The surface this binder covered was mostly β-strand, with Phe and Met side chains lying among polar and charged ones and short loops at the edges. It belonged to a hypervirulence-associated TUDOR domain protein from the Pseudomonas syringae group.

The target sequence: MTTAFNVGDAVRWNSEAGEIHGKVSKVHVKDVTFMGKHRPASKDAPQYEVKSDKTGHSALHHEGALEHA

The starting nanobody: QVQLQESGGGLVQAGGSLRLSCAASGHTSSIEITGWFRQAPGKEREFVGAIDWSGEETSYADSVKDRFTISRDNAKNTVYLEMNNLKPEDTAVYYCAASRDILIDVGTASKYDYWGQGTQVTVSS

Numbering runs sequentially along each chain, without an antibody scheme. Nothing was tested at the bench; every structure and every change in binding was computed.

At the outset, the binder's CDR1 hydrogen-bonded to target His57 and Ser58, while CDR2 and CDR3 shared target Phe34 and Met35. Each mutant was built from, and compared with, the best design so far, which we'll call the parent.

## Two valines in CDR2

With E57V and T58V introduced, predicted affinity fell sharply. Binder Glu57 had rested on target Phe34 and Met35 and formed salt bridges with Lys37 and Arg39, while binder Thr58 only grazed the target. The mutant could not be placed reliably, so neither valine could be singled out.

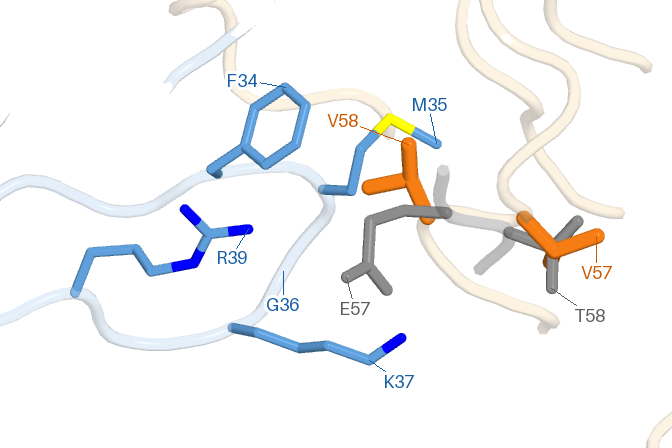
E57V and T58V overlaid on the parent's pose near target Phe34, Met35, Lys37 and Arg39, with old side chains gray, new ones orange and target residues blue. Each close-up shows one of several predicted models, with close polar atoms joined by dashes; a bond that most other predictions lack is treated as absent in the text.

## Two leucines

The T28L/I102L mutant was expected to bind more strongly, and it became the parent. Binder residue 28 still just brushed target His57. In CDR3, Leu102 met the same target residues as isoleucine had: Phe34, Glu49, Ser58 and Ala59. Moving the side chain's branch outward may have improved the fit, though the contacts showed no gain.

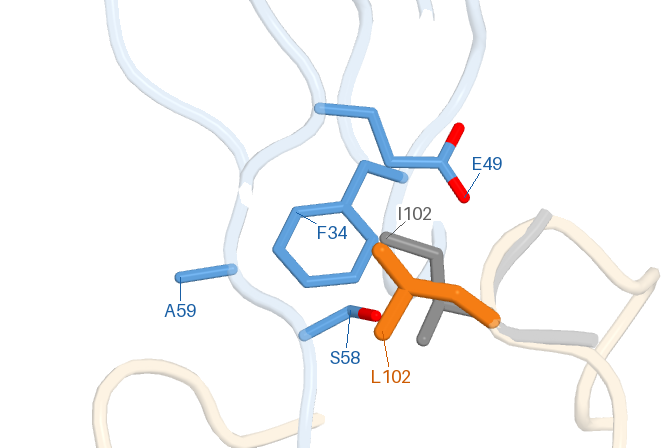
I102L against target Phe34, Glu49, Ser58 and Ala59.

## Histidine and alanine in CDR2

Given W53H and E57A, the binder was predicted to bind about as before, so the parent stayed. Binder His53, like tryptophan, leaned on target His57 and hydrogen-bonded to it. Binder Ala57 gave up both salt bridges but still touched target Phe34 and Met35, suggesting that those bridges were dispensable.

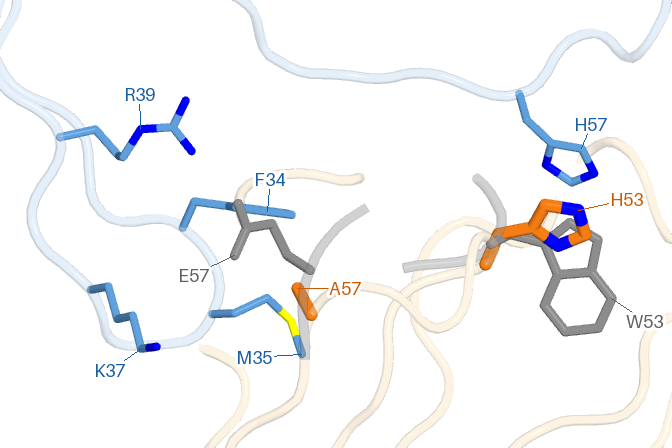
W53H and E57A with target His57, Phe34, Met35, Lys37 and Arg39.

## Two phenylalanines

All told, the E57F/V106F mutant bound far more weakly in the model. Binder Glu57 and Val106 had both lain against target Met35, and two rings may have crowded it. With no trustworthy pose, that remained a guess.

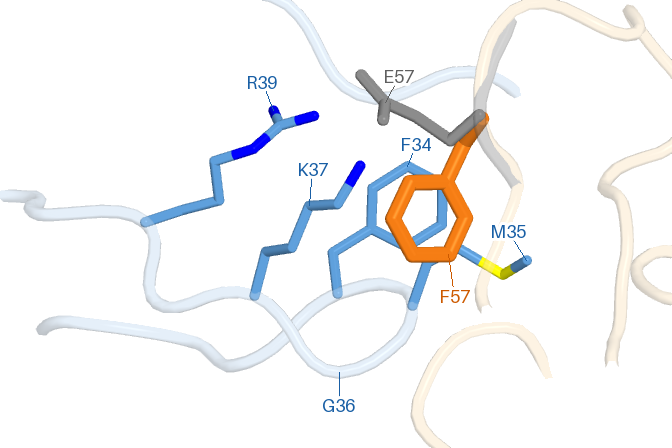
E57F superimposed on the parent's pose near target Phe34, Met35 and Gly36.

## Lysine in CDR3

With L102K introduced, computed affinity dropped steeply, and no convincing complex emerged. Although target Glu49 offered an opposite charge, binder Leu102 had also covered target Phe34 and Ala59. Burying a charge there probably cost more than a salt bridge could repay.

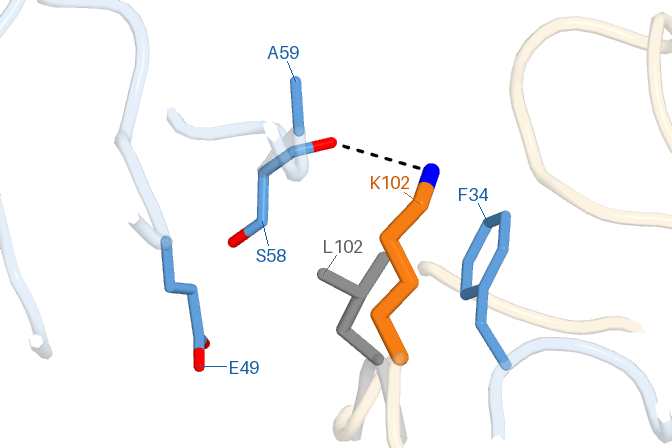
L102K beside target Phe34, Glu49, Ser58 and Ala59.

## Two replacements in CDR1

The S29F/E32A mutant was expected to bind much more weakly. Binder Phe29 settled on target Thr55, which serine had only skimmed. Binder Ala32, however, lost the glutamate's hydrogen bonds to the side chain and backbone of target Ser58. That loss was the likelier cause, though it was not tested alone.

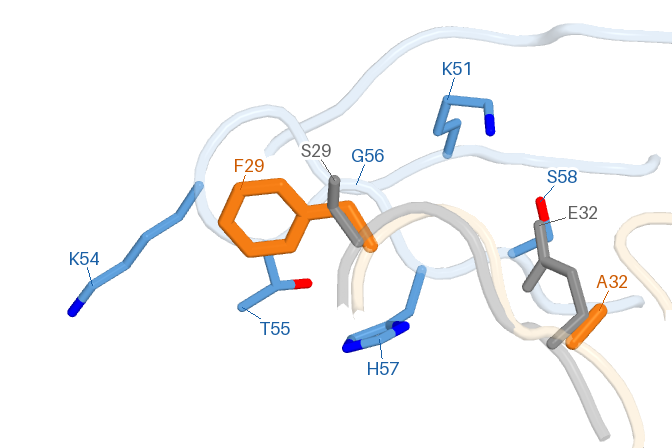
S29F and E32A near target Thr55, His57 and Ser58.

## A ring at position 102

Carrying L28A and L102F, the binder was predicted to engage the target about as readily as the parent, which was retained. Binder Ala28 lost a marginal touch on target His57. Binder Phe102 kept leucine's partners and reached target Leu60, so the site apparently had room for a ring.

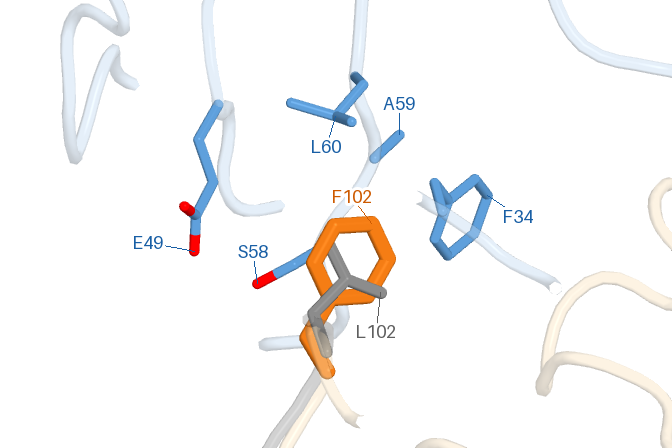
L102F among target Phe34, Glu49, Ser58, Ala59 and Leu60.

## Trimming CDR2

Overall, the S54G/E57D mutant bound more strongly in the model and became the parent. Binder Asp57 stayed on target Phe34 and Met35 and kept the salt bridge to Arg39, losing the one to Lys37. Binder Gly54 made only glancing contact around target Ser58, so any benefit from it may have come through backbone freedom.

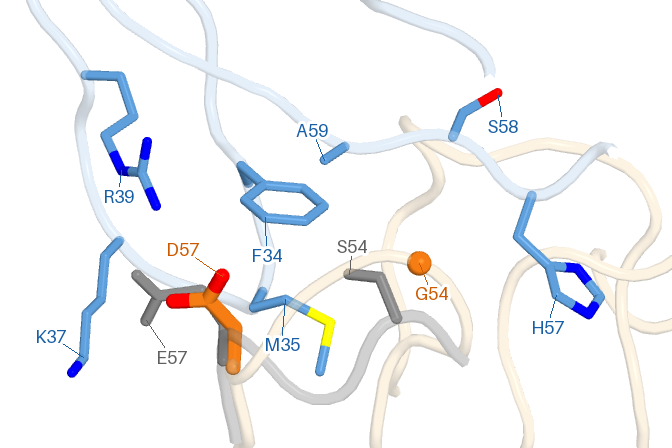
S54G and E57D with target Phe34, Met35, Arg39 and Ser58.

## Positions 54 and 106

With G54N and V106L introduced, predicted affinity fell a long way. Binder Leu106 pressed on target Met35, which valine had scarcely reached, while binder Asn54 made no lasting contact. Binder Glu32 lost a salt bridge to target Lys51, and binder Ser59 lost its hydrogen bond to the Met35 backbone. Either replacement might have shifted the loops.

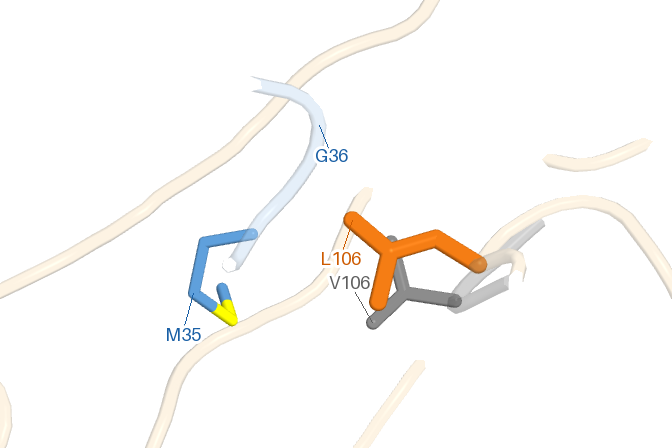
V106L beside target Met35 and Gly36.

## Tyrosine and valine

The A50Y/L102V mutant was expected to bind far more weakly, and its pose was unresolved. Tyrosine added bulk where binder Ala50 had just reached target Met35, and valine shortened binder residue 102 beside target Phe34. Crowding, lost packing or both could have been responsible.

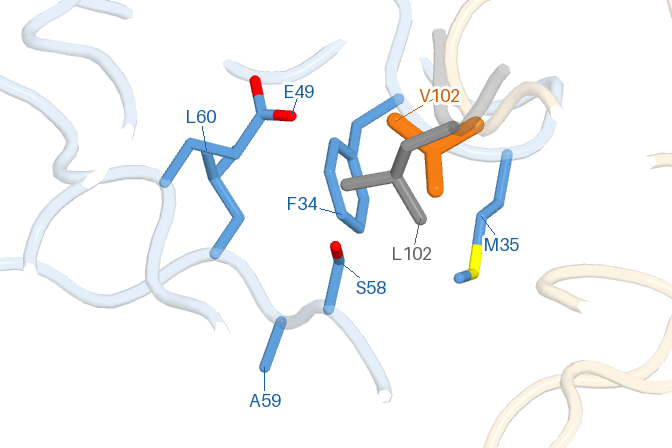
L102V near target Phe34, Glu49, Ala59 and Leu60.

## Serine at position 54

With G54S alone, the binder was predicted to bind less readily. Binder Ser54 lost glycine's light contact with the target, and the bridge from binder Glu32 to target Lys51 disappeared again. This reversal isolated a preference for glycine, perhaps because it permitted a loop shape that serine and asparagine resisted.

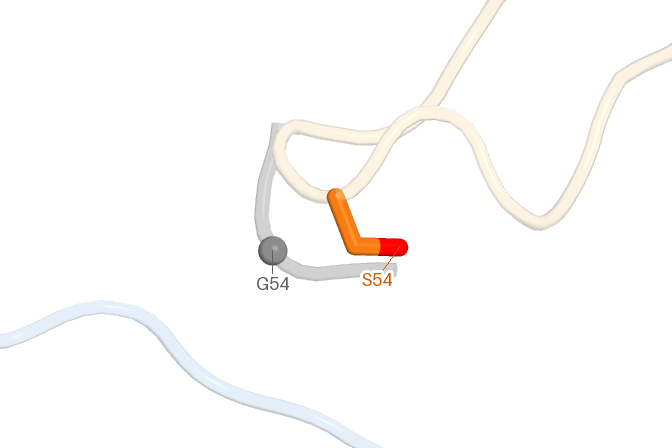
G54S with the parent laid onto the mutant's pose and no target residue close enough to draw.

## Two aspartates

Taken together, E32D and L102D weakened modelled binding severely and left no dependable pose. Binder Asp32 may have been too short to reach target Ser58 and Lys51. Binder Asp102 put a negative charge where leucine had met target Phe34 and the acidic Glu49. Their effects could not be separated.

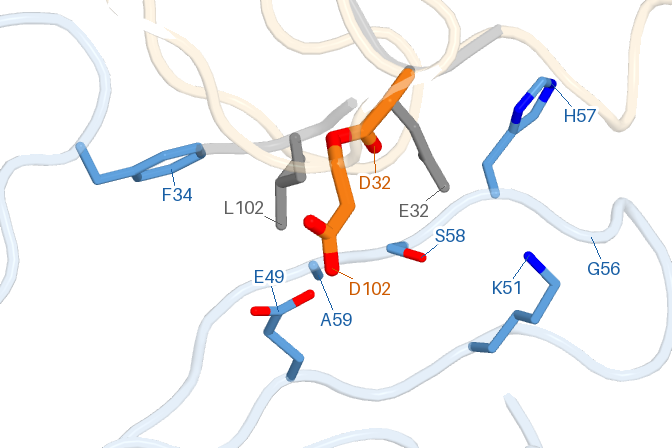
E32D and L102D overlaid on the parent's pose near target Phe34, Glu49, Lys51 and Ser58.

## Valine at position 103

With L103V introduced, predicted affinity rose, and this mutant became the parent. Binder Val103 kept target His28 and Glu49, released Phe34, and picked up Val32 and Leu60. Binder Leu102 now reached target Leu60 too, so the smaller neighbor may have let CDR3 sit more snugly.

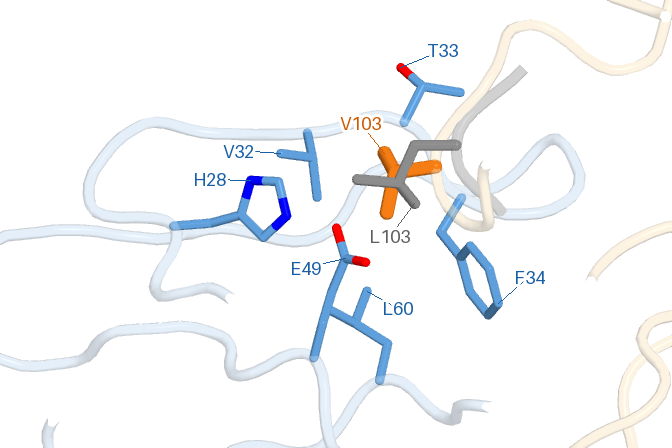
L103V among target His28, Val32, Phe34, Glu49 and Leu60.

## Alanine at position 59

The S59A mutant was expected to bind on par with the parent and was not adopted. Binder Ala59 still lay against target Met35 but had no hydroxyl to bond to its backbone. That hydrogen bond seemed to be worth little alone.

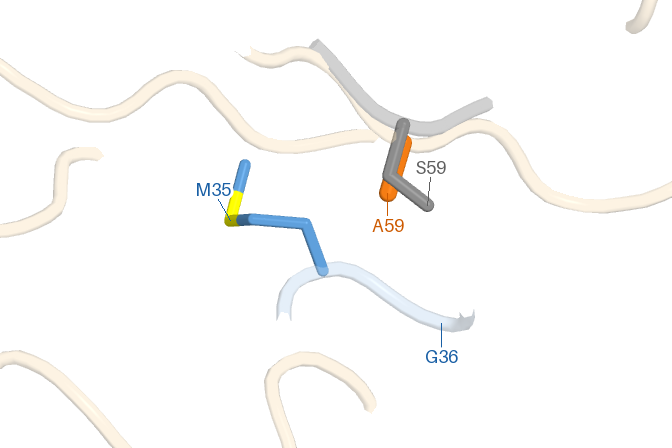
S59A beside target Met35 and Gly36.

## Positions 33 and 58

Bearing I33V and T58S, the binder was predicted to bind less readily. Each replacement removed a methyl group near target Met35. Binder Val33 actually made firmer contact with it, and binder Ser58 remained peripheral, so the contacts did not explain the decline.

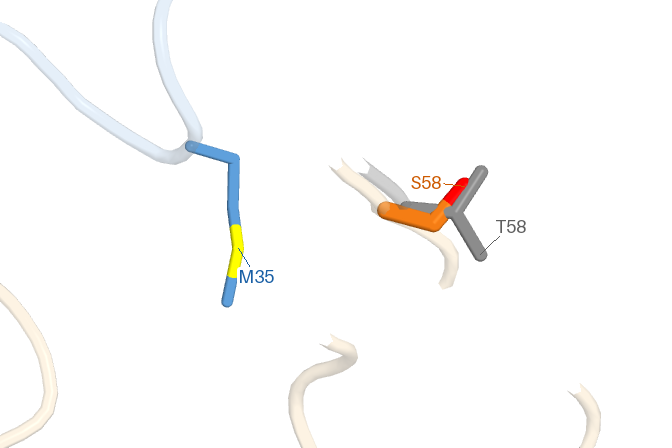
T58S near target Met35.

## Arginine in CDR3

All told, the G107R mutant bound about the same in the model, and the parent stood. Neither glycine nor arginine at this binder position touched the target consistently; the added charge presumably faced solvent.

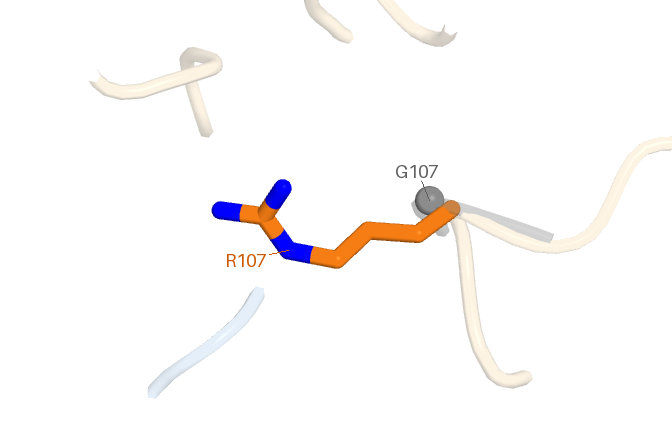
G107R, with no target residue near enough to show.

## Methionine and isoleucine in CDR3

With L102M and V106I introduced, computed affinity fell heavily. Binder Met102 kept all of leucine's partners, and binder Ile106 gained contact with target Met35. Yet binder Glu56 and Ser59 lost hydrogen bonds to the backbone of target Glu16 and Met35, respectively. Either replacement could have nudged CDR2 out of position.

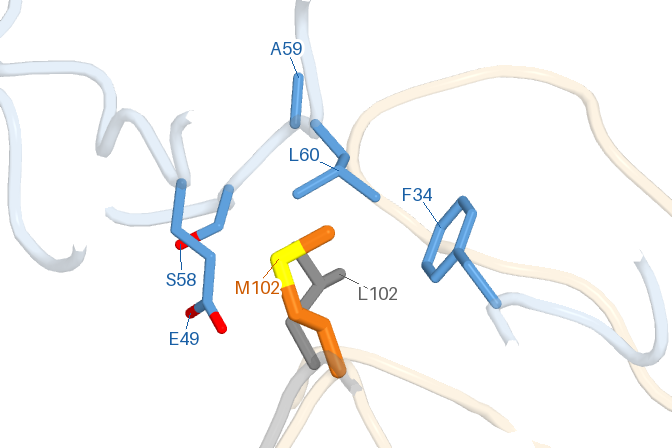
L102M against target Phe34, Glu49, Ser58, Ala59 and Leu60.

## Isoleucine at position 102

The L102I mutant was expected to bind far more weakly. Binder Ile102 lost target Leu60, and the binder Ser59 hydrogen bond went too, although several binder residues gained contact with target Met35. Branching next to the backbone probably fitted poorly here, which suggested that I102L had driven the earlier two-leucine gain.

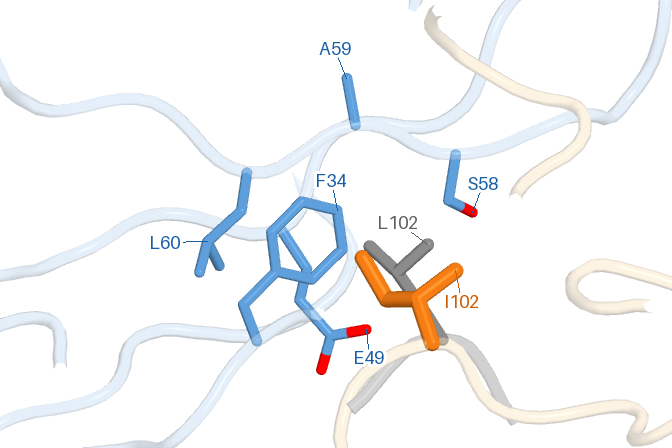
L102I with target Phe34, Glu49, Ser58, Ala59 and Leu60.

The best design overall was therefore the L103V mutant, which also carried T28L, S54G, E57D and I102L. It had a confidently modelled interface and was predicted to bind far better than the starting nanobody.

Its sequence: QVQLQESGGGLVQAGGSLRLSCAASGHLSSIEITGWFRQAPGKEREFVGAIDWGGEDTSYADSVKDRFTISRDNAKNTVYLEMNNLKPEDTAVYYCAASRDLVIDVGTASKYDYWGQGTQVTVSS

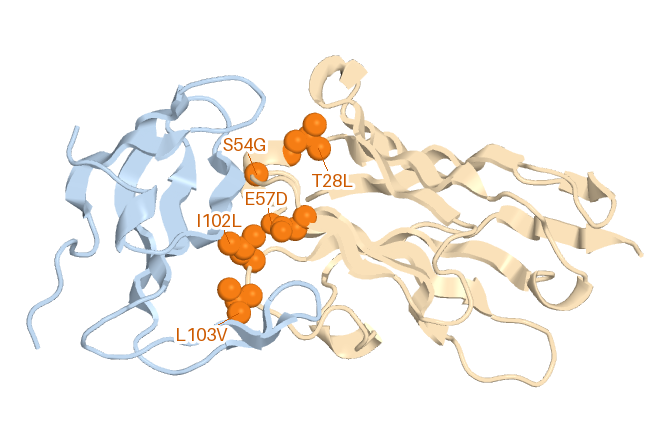
The final complex, with the target pale blue, the binder pale orange and side chains that differ from the start as orange spheres.

So what did this target want? The predictions favored leucine at binder position 102, against target Phe34, Ala59 and Leu60, with a compact valine at 103 beside target His28 and Val32. Phenylalanine at 102 was tolerated in one pair, whereas every mutant that put a charge, a β-branch or methionine there fared badly.

They also favored keeping binder Glu32 for its hydrogen bonds to target Ser58, an aromatic ring at 53 against target His57, and glycine at 54. Near target Phe34 and Met35, aspartate or alanine served at binder position 57, and serine or alanine at 59. Extra bulk at binder positions 50, 57 or 106 looked best avoided, though it was only tried in pairs. More contact with target Met35 repeatedly accompanied weaker predicted binding, so fit appeared to matter more than added contact.